Student: Which surface of the chemotaxis protein CheW, from Eubacteriales, does this nanobody cover?

Target: MAEETKNGYLELYCGDGYARVPMEQVGMILSRPEIIAVPGAPEDVAGMVYFHNRLIAVRYPQGAQRKSSYGCAVLICREDGGLYGLLADSLSGGDRLDTVYE

Starting nanobody: QLQLQESGPGLVKPSETLSLTCTVSGGSIRNVLLRWGWIRQPPGKGLEWIGHINFRGFSEYNPSLENRVTISVDTSKNQFSLKLSSVTAADTAVYYCARSHVLRRDSDHRGQGTLVTVSS

Tutor: It covers exposed strands around CheW's Gly27 to Ser31, Phe51 and Leu91, plus a short helix and the C-terminal tail. Numbering is sequential along each chain. Every structure and binding effect discussed here is computed, not measured.

Student: What does the nanobody mutation Leu103→Pro do in CDR3?

Tutor: Predicted binding is reduced. Leucine rests against CheW's Cys72, Leu91 and Asp98 to Val100. Proline keeps Cys72, touches Tyr101 and hydrogen-bonds through its backbone to Ser31. The pose shifts, and the binder's Val102 loses its own bond to Ser31, perhaps because proline constrains the loop.

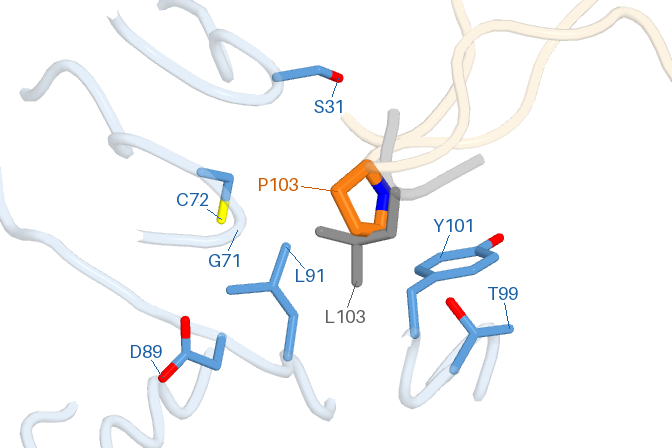
Leu103→Pro, with the old side chain gray, the new one orange, and target residues including Ser31, Cys72 and Tyr101 blue. Dashes in these pictures mark polar contacts in a single prediction; the discussion ignores those that don't recur across predictions.

Student: And Leu33→Lys in CDR1?

Tutor: The modelled interface deteriorates sharply, with no reliable pose. Leucine touches the target's Leu91, and a charge probably suits that greasy spot poorly.

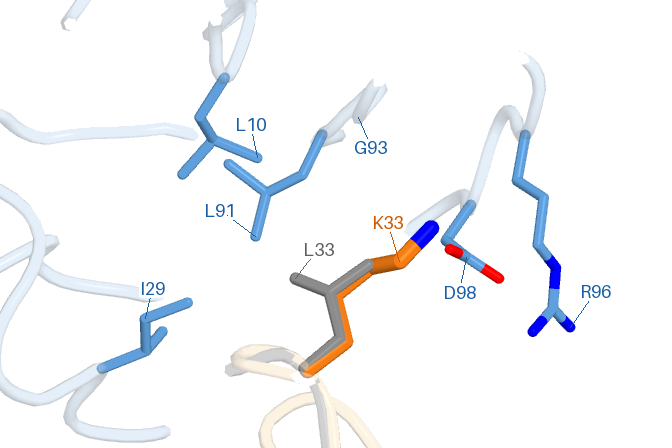
Leu33→Lys laid onto the earlier pose, near target residues Leu10, Ile29 and Leu91.

Student: What about His101→Asn in CDR3?

Tutor: It comes out behind in the prediction. Histidine lies against CheW's Asp98 and hydrogen-bonds to it. Asparagine makes no lasting contact, possibly for lack of reach.

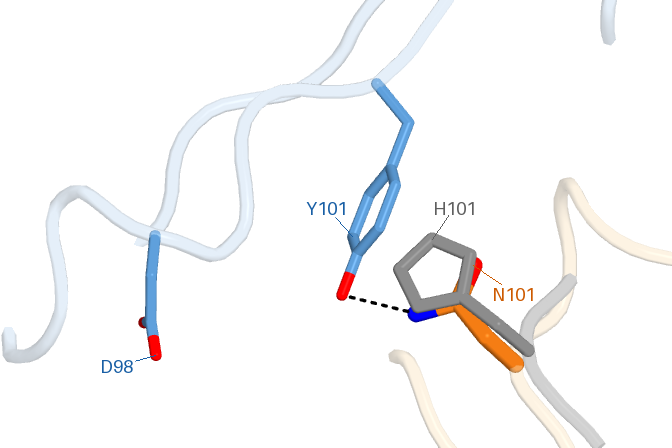
His101→Asn beside the target's Asp98 and Tyr101.

Student: How does Asn54→Leu fare in CDR2?

Tutor: It is predicted to bind far worse. Asparagine hydrogen-bonds to the backbone of CheW's Gly27. Leucine is similar in size but has no polar group, and the nanobody can no longer be placed with confidence.

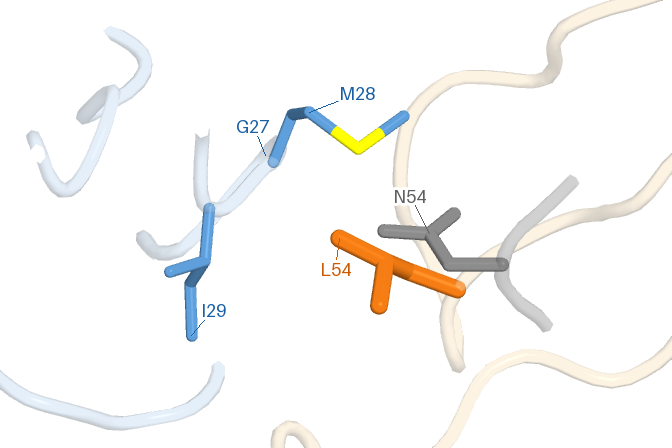
Asn54→Leu beside the target's Gly27, Met28 and Ile29.

Student: And Val102→Tyr in CDR3?

Tutor: The modelled interaction gets much weaker. Valine sits against the target's Ile29 while its backbone bonds to Ser31. Tyrosine may be too bulky, though there is no trustworthy pose to inspect.

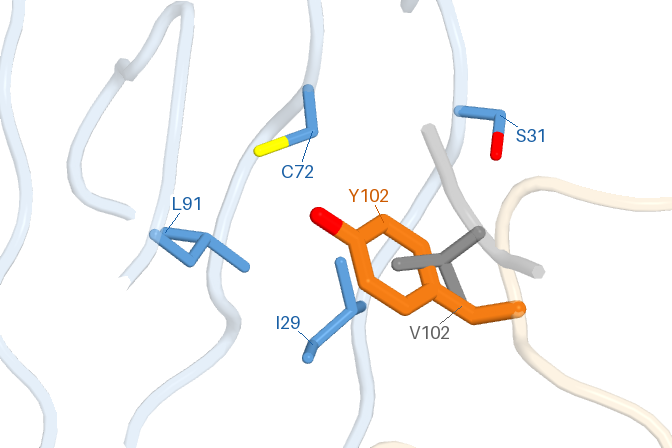
Val102→Tyr near target residues Ile29 and Ser31.

Student: What happens with Arg56→Met in CDR2?

Tutor: Predicted binding drops steeply. Arginine hydrogen-bonds to the backbone of CheW's Met23 and Val26 and leans on Glu24. Methionine's side chain cannot donate such bonds, which may be why the pose becomes uncertain.

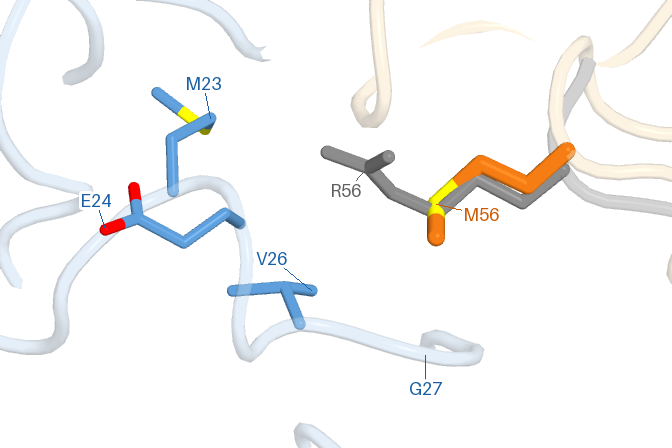
Arg56→Met beside the target's Met23, Glu24 and Val26.

Student: What does Leu103→Tyr give?

Tutor: A weaker modelled interaction. The nanobody shifts, and the ring meets CheW's Leu91 and Leu97, giving up leucine's contacts with Cys72 and Asp98 to Val100. It seems not to fit the same space.

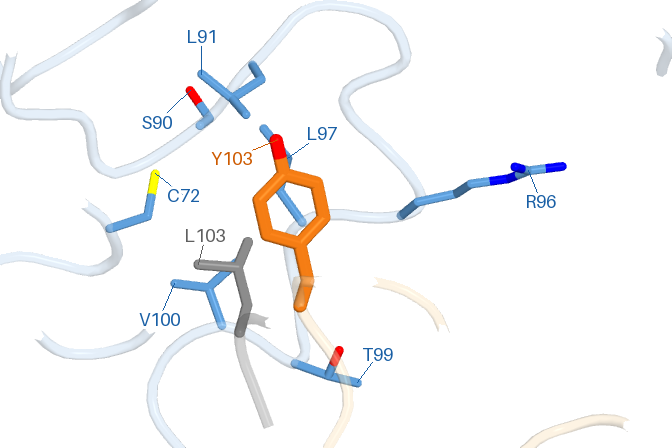
Leu103→Tyr among target residues including Cys72, Leu91 and Leu97.

Student: And Arg105→Pro in CDR3?

Tutor: Predicted binding is essentially unchanged, so the starting sequence remains the working design. Proline removes a positive charge near the target's Arg32, but touches His52 in a different pose, so this step says little about repulsion alone.

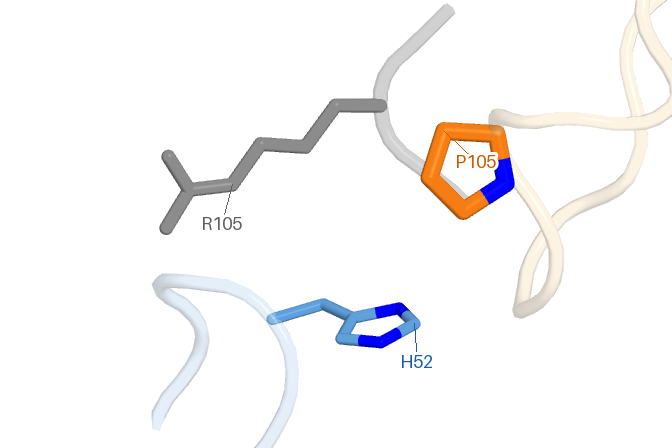
Arg105→Pro near the target's His52, with the old binder laid onto the new pose.

Student: How about Arg56→Lys?

Tutor: The modelled interface improves, and Lys56 enters the working design. Lysine keeps the hydrogen bonds to the backbone of CheW's Met23 and Val26 and also bonds to that of Glu24. Set beside methionine, this suggests that the carbonyls at this helix end favor a positively charged donor.

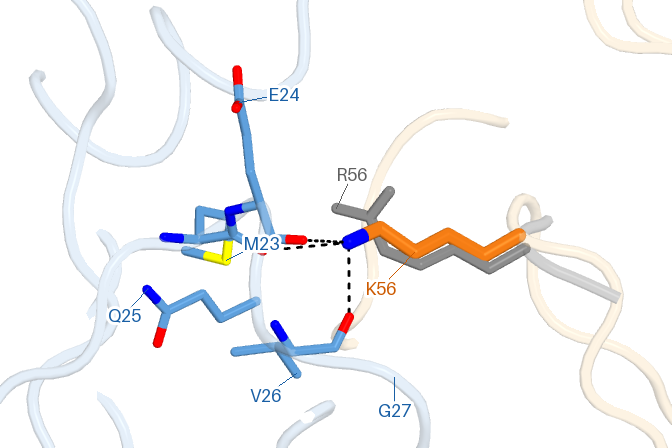
Arg56→Lys beside target residues Met23 to Gly27.

Student: On that background, what does Glu60→Trp do in CDR2?

Tutor: It falls far behind in the prediction. Both side chains touch CheW's Met28. Elsewhere, the binder's Leu103 leaves the target's Asp89 and Ser90, its neighbors in the working design, and gains Val100. These changes do not clearly explain so large a loss.

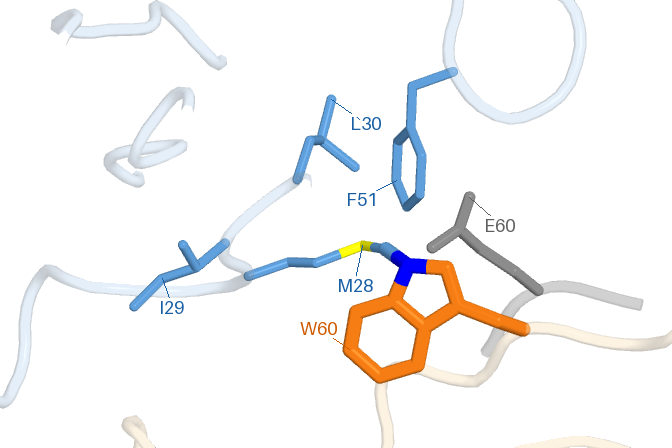
Glu60→Trp near the target's Met28 and Phe51.

Student: And Leu33→Phe?

Tutor: Predicted binding is reduced. Leucine now touches CheW's Leu91 and Leu97, whereas phenylalanine reaches Leu10, Ile29 and Leu91. The pose moves, and the binder's Leu103 loses the target's Gly71, Asp89 and Ser90. The ring may suit this hydrophobic patch yet displace CDR3.

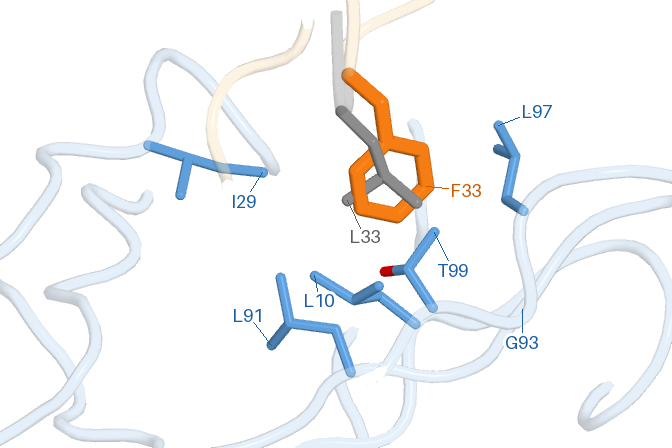
Leu33→Phe near target residues Leu10, Ile29 and Leu91.

Student: What comes of Asn54→Trp?

Tutor: The modelled interface deteriorates badly. Tryptophan lies on CheW's Gly27 and Met28 without asparagine's hydrogen bond. As the nanobody shifts, its Val32 leaves the target's Val26, and its Arg35 loses a bond to Ser31.

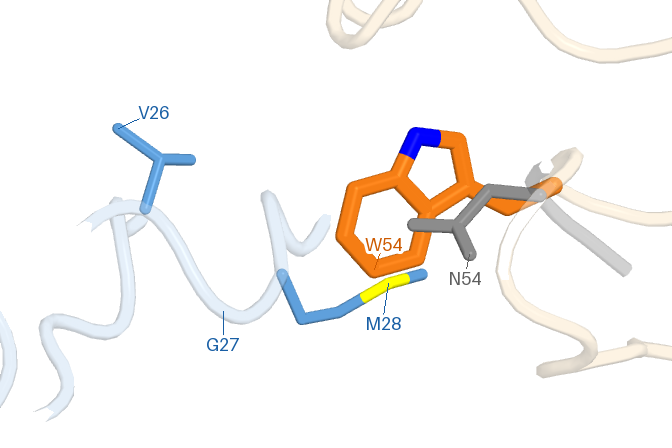
Asn54→Trp beside the target's Val26, Gly27 and Met28.

Student: And Phe58→Tyr in CDR2?

Tutor: It is predicted to bind worse. Either ring covers CheW's Gly27, Met28 and Phe51, but the pose shifts and the binder's Leu103 loses the target's Gly71 and Asp89. The hydroxyl may be awkward on this nonpolar surface.

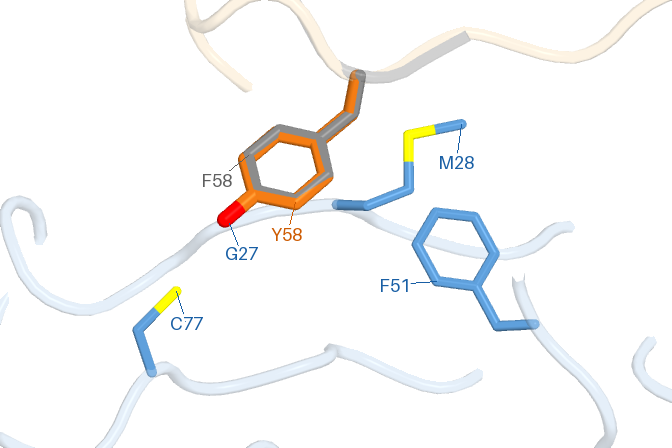
Phe58→Tyr near the target's Gly27, Met28, Phe51 and Cys77.

Student: What about Val32→Ile in CDR1?

Tutor: It comes out ahead in the prediction and is carried forward. Both residues touch CheW's Val26, and the binder's Arg104 gains contact with the target's Tyr101. The extra carbon may fill the space more snugly, though the contacts don't establish that.

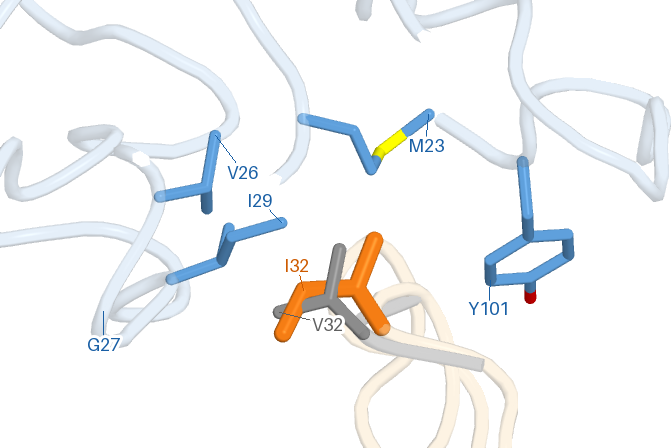
Val32→Ile near target residues Met23, Val26 and Tyr101.

Student: With Ile32 in place, how does Asn54→Ile do?

Tutor: The modelled interaction gets far weaker. A contact with CheW's Met28 replaces the bond to Gly27. In the shifted pose, the binder's Phe58 leaves Gly27 too, and its Ser59 loses a backbone bond to the target's His52.

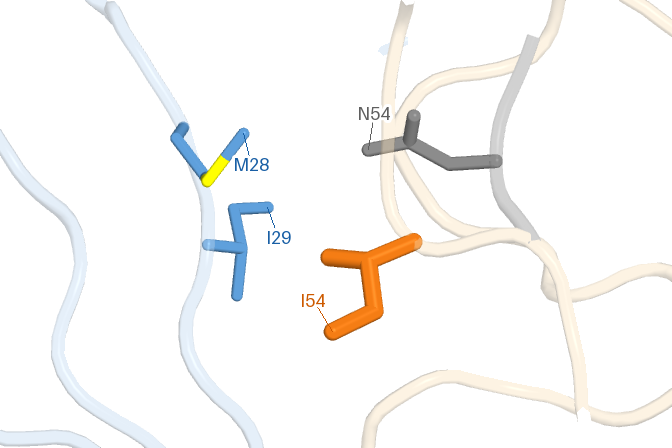
Asn54→Ile near the target's Met28 and Ile29, with the old binder laid onto the new pose.

Student: And next door, Phe55→Tyr?

Tutor: Predicted binding is about the same, so Phe55 stays. Neither ring holds a steady contact with CheW, which probably explains the indifference.

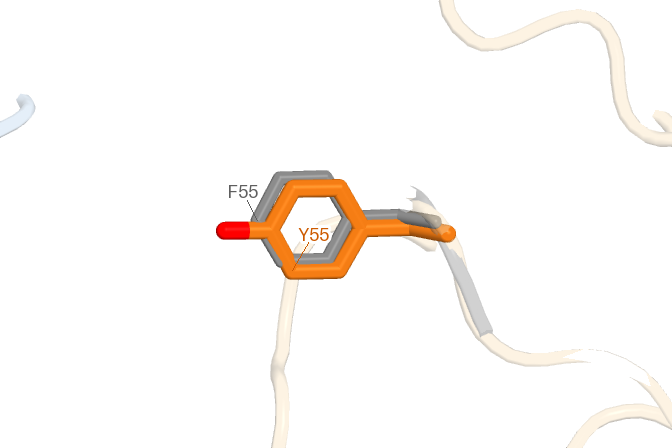
Phe55→Tyr, with no target residue close enough to be drawn.

Student: What does Val102→Trp do?

Tutor: Predicted binding is greatly reduced. Tryptophan keeps valine's contacts and adds CheW's Cys72, Leu91, Asp98 and Val100, but the binder's Leu103 loses the target's Gly71, Cys72 and Ser90. As with tyrosine here, bulk may disturb the loop: touching more of the target need not mean fitting it better.

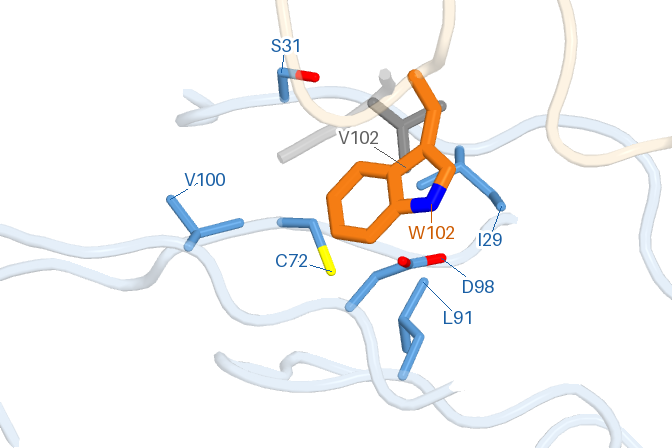
Val102→Trp among target residues including Ile29, Cys72 and Leu91.

Student: And Leu103→Ala?

Tutor: The modelled interaction gets stronger, and Ala103 joins the working design. Leucine lies against CheW's Gly71, Cys72 and Asp89 to Leu91. Alanine instead meets Asp98 and Val100 and forms a backbone-to-backbone hydrogen bond with Tyr101. The binder's Arg35 and His101 gain bonds to the target's Ile29 backbone and Asp98, respectively, although its Arg104 leaves Tyr101 and nears the target's like-charged Arg96. Alanine plausibly lets the loop settle against the tail, being much smaller than tyrosine and keeping the backbone NH that proline lacks.

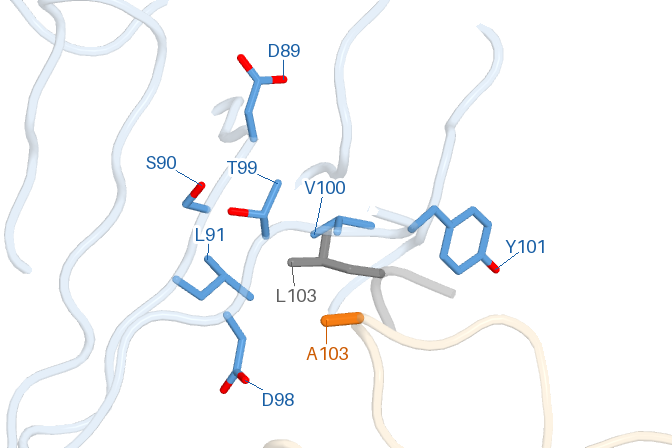
Leu103→Ala near the target's Asp89 to Leu91 and Asp98 to Tyr101.

Student: What about Asn54→Gly?

Tutor: It is predicted to bind much worse, and no dependable pose emerges. Glycine has no side chain to bond with CheW's Gly27. Since leucine, isoleucine and tryptophan also fare badly, the missing bond is a likelier common cause than crowding.

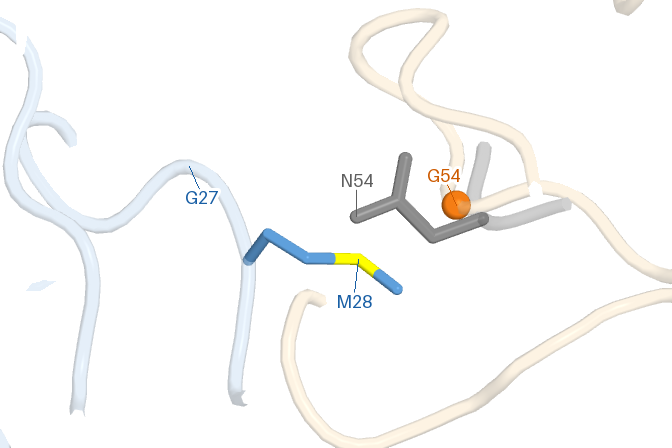
Asn54→Gly beside the target's Gly27 and Met28.

Student: Which design is best overall?

Tutor: The one carrying Val32→Ile + Arg56→Lys + Leu103→Ala. It is predicted to bind far better than the start, with a confidently modelled interface.

Final nanobody: QLQLQESGPGLVKPSETLSLTCTVSGGSIRNILLRWGWIRQPPGKGLEWIGHINFKGFSEYNPSLENRVTISVDTSKNQFSLKLSSVTAADTAVYYCARSHVARRDSDHRGQGTLVTVSS

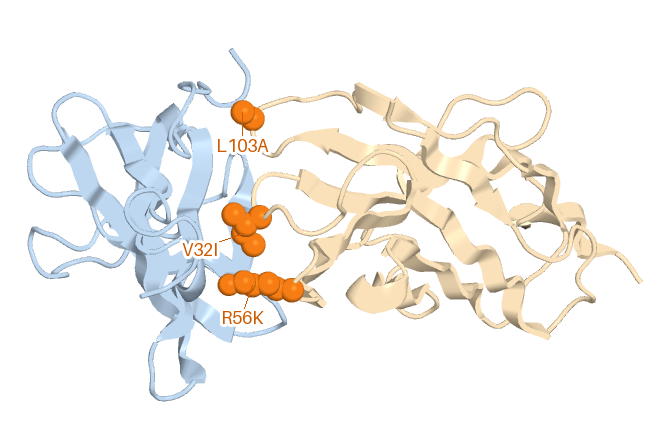
The final complex, with CheW pale blue, the nanobody pale orange, and the side chains that differ from the start as orange spheres.

Student: So what does this target want from a binder?

Tutor: The predictions favor hydrogen bonds to its exposed backbone: from the binder's Asn54 to Gly27, its Lys56 to Glu24 and Val26, and its Arg35 to Ile29. Around these, they favor closely fitted nonpolar side chains, with the binder's Ile32 on CheW's Val26, Phe58 on Met28 and Phe51, Val102 on Ile29, and leucine kept at position 33. Along the tail, they prefer the binder's His101 bonded to Asp98 and a small alanine at 103 whose backbone pairs with Tyr101.

In the binder, they argue against replacing Asn54 with glycine or a hydrophobic residue, removing the charged donor at 56, putting lysine at 33, asparagine at 101 or proline at 103, adding a hydroxyl at 58, and introducing aromatic bulk at 33, 60, 102 or 103.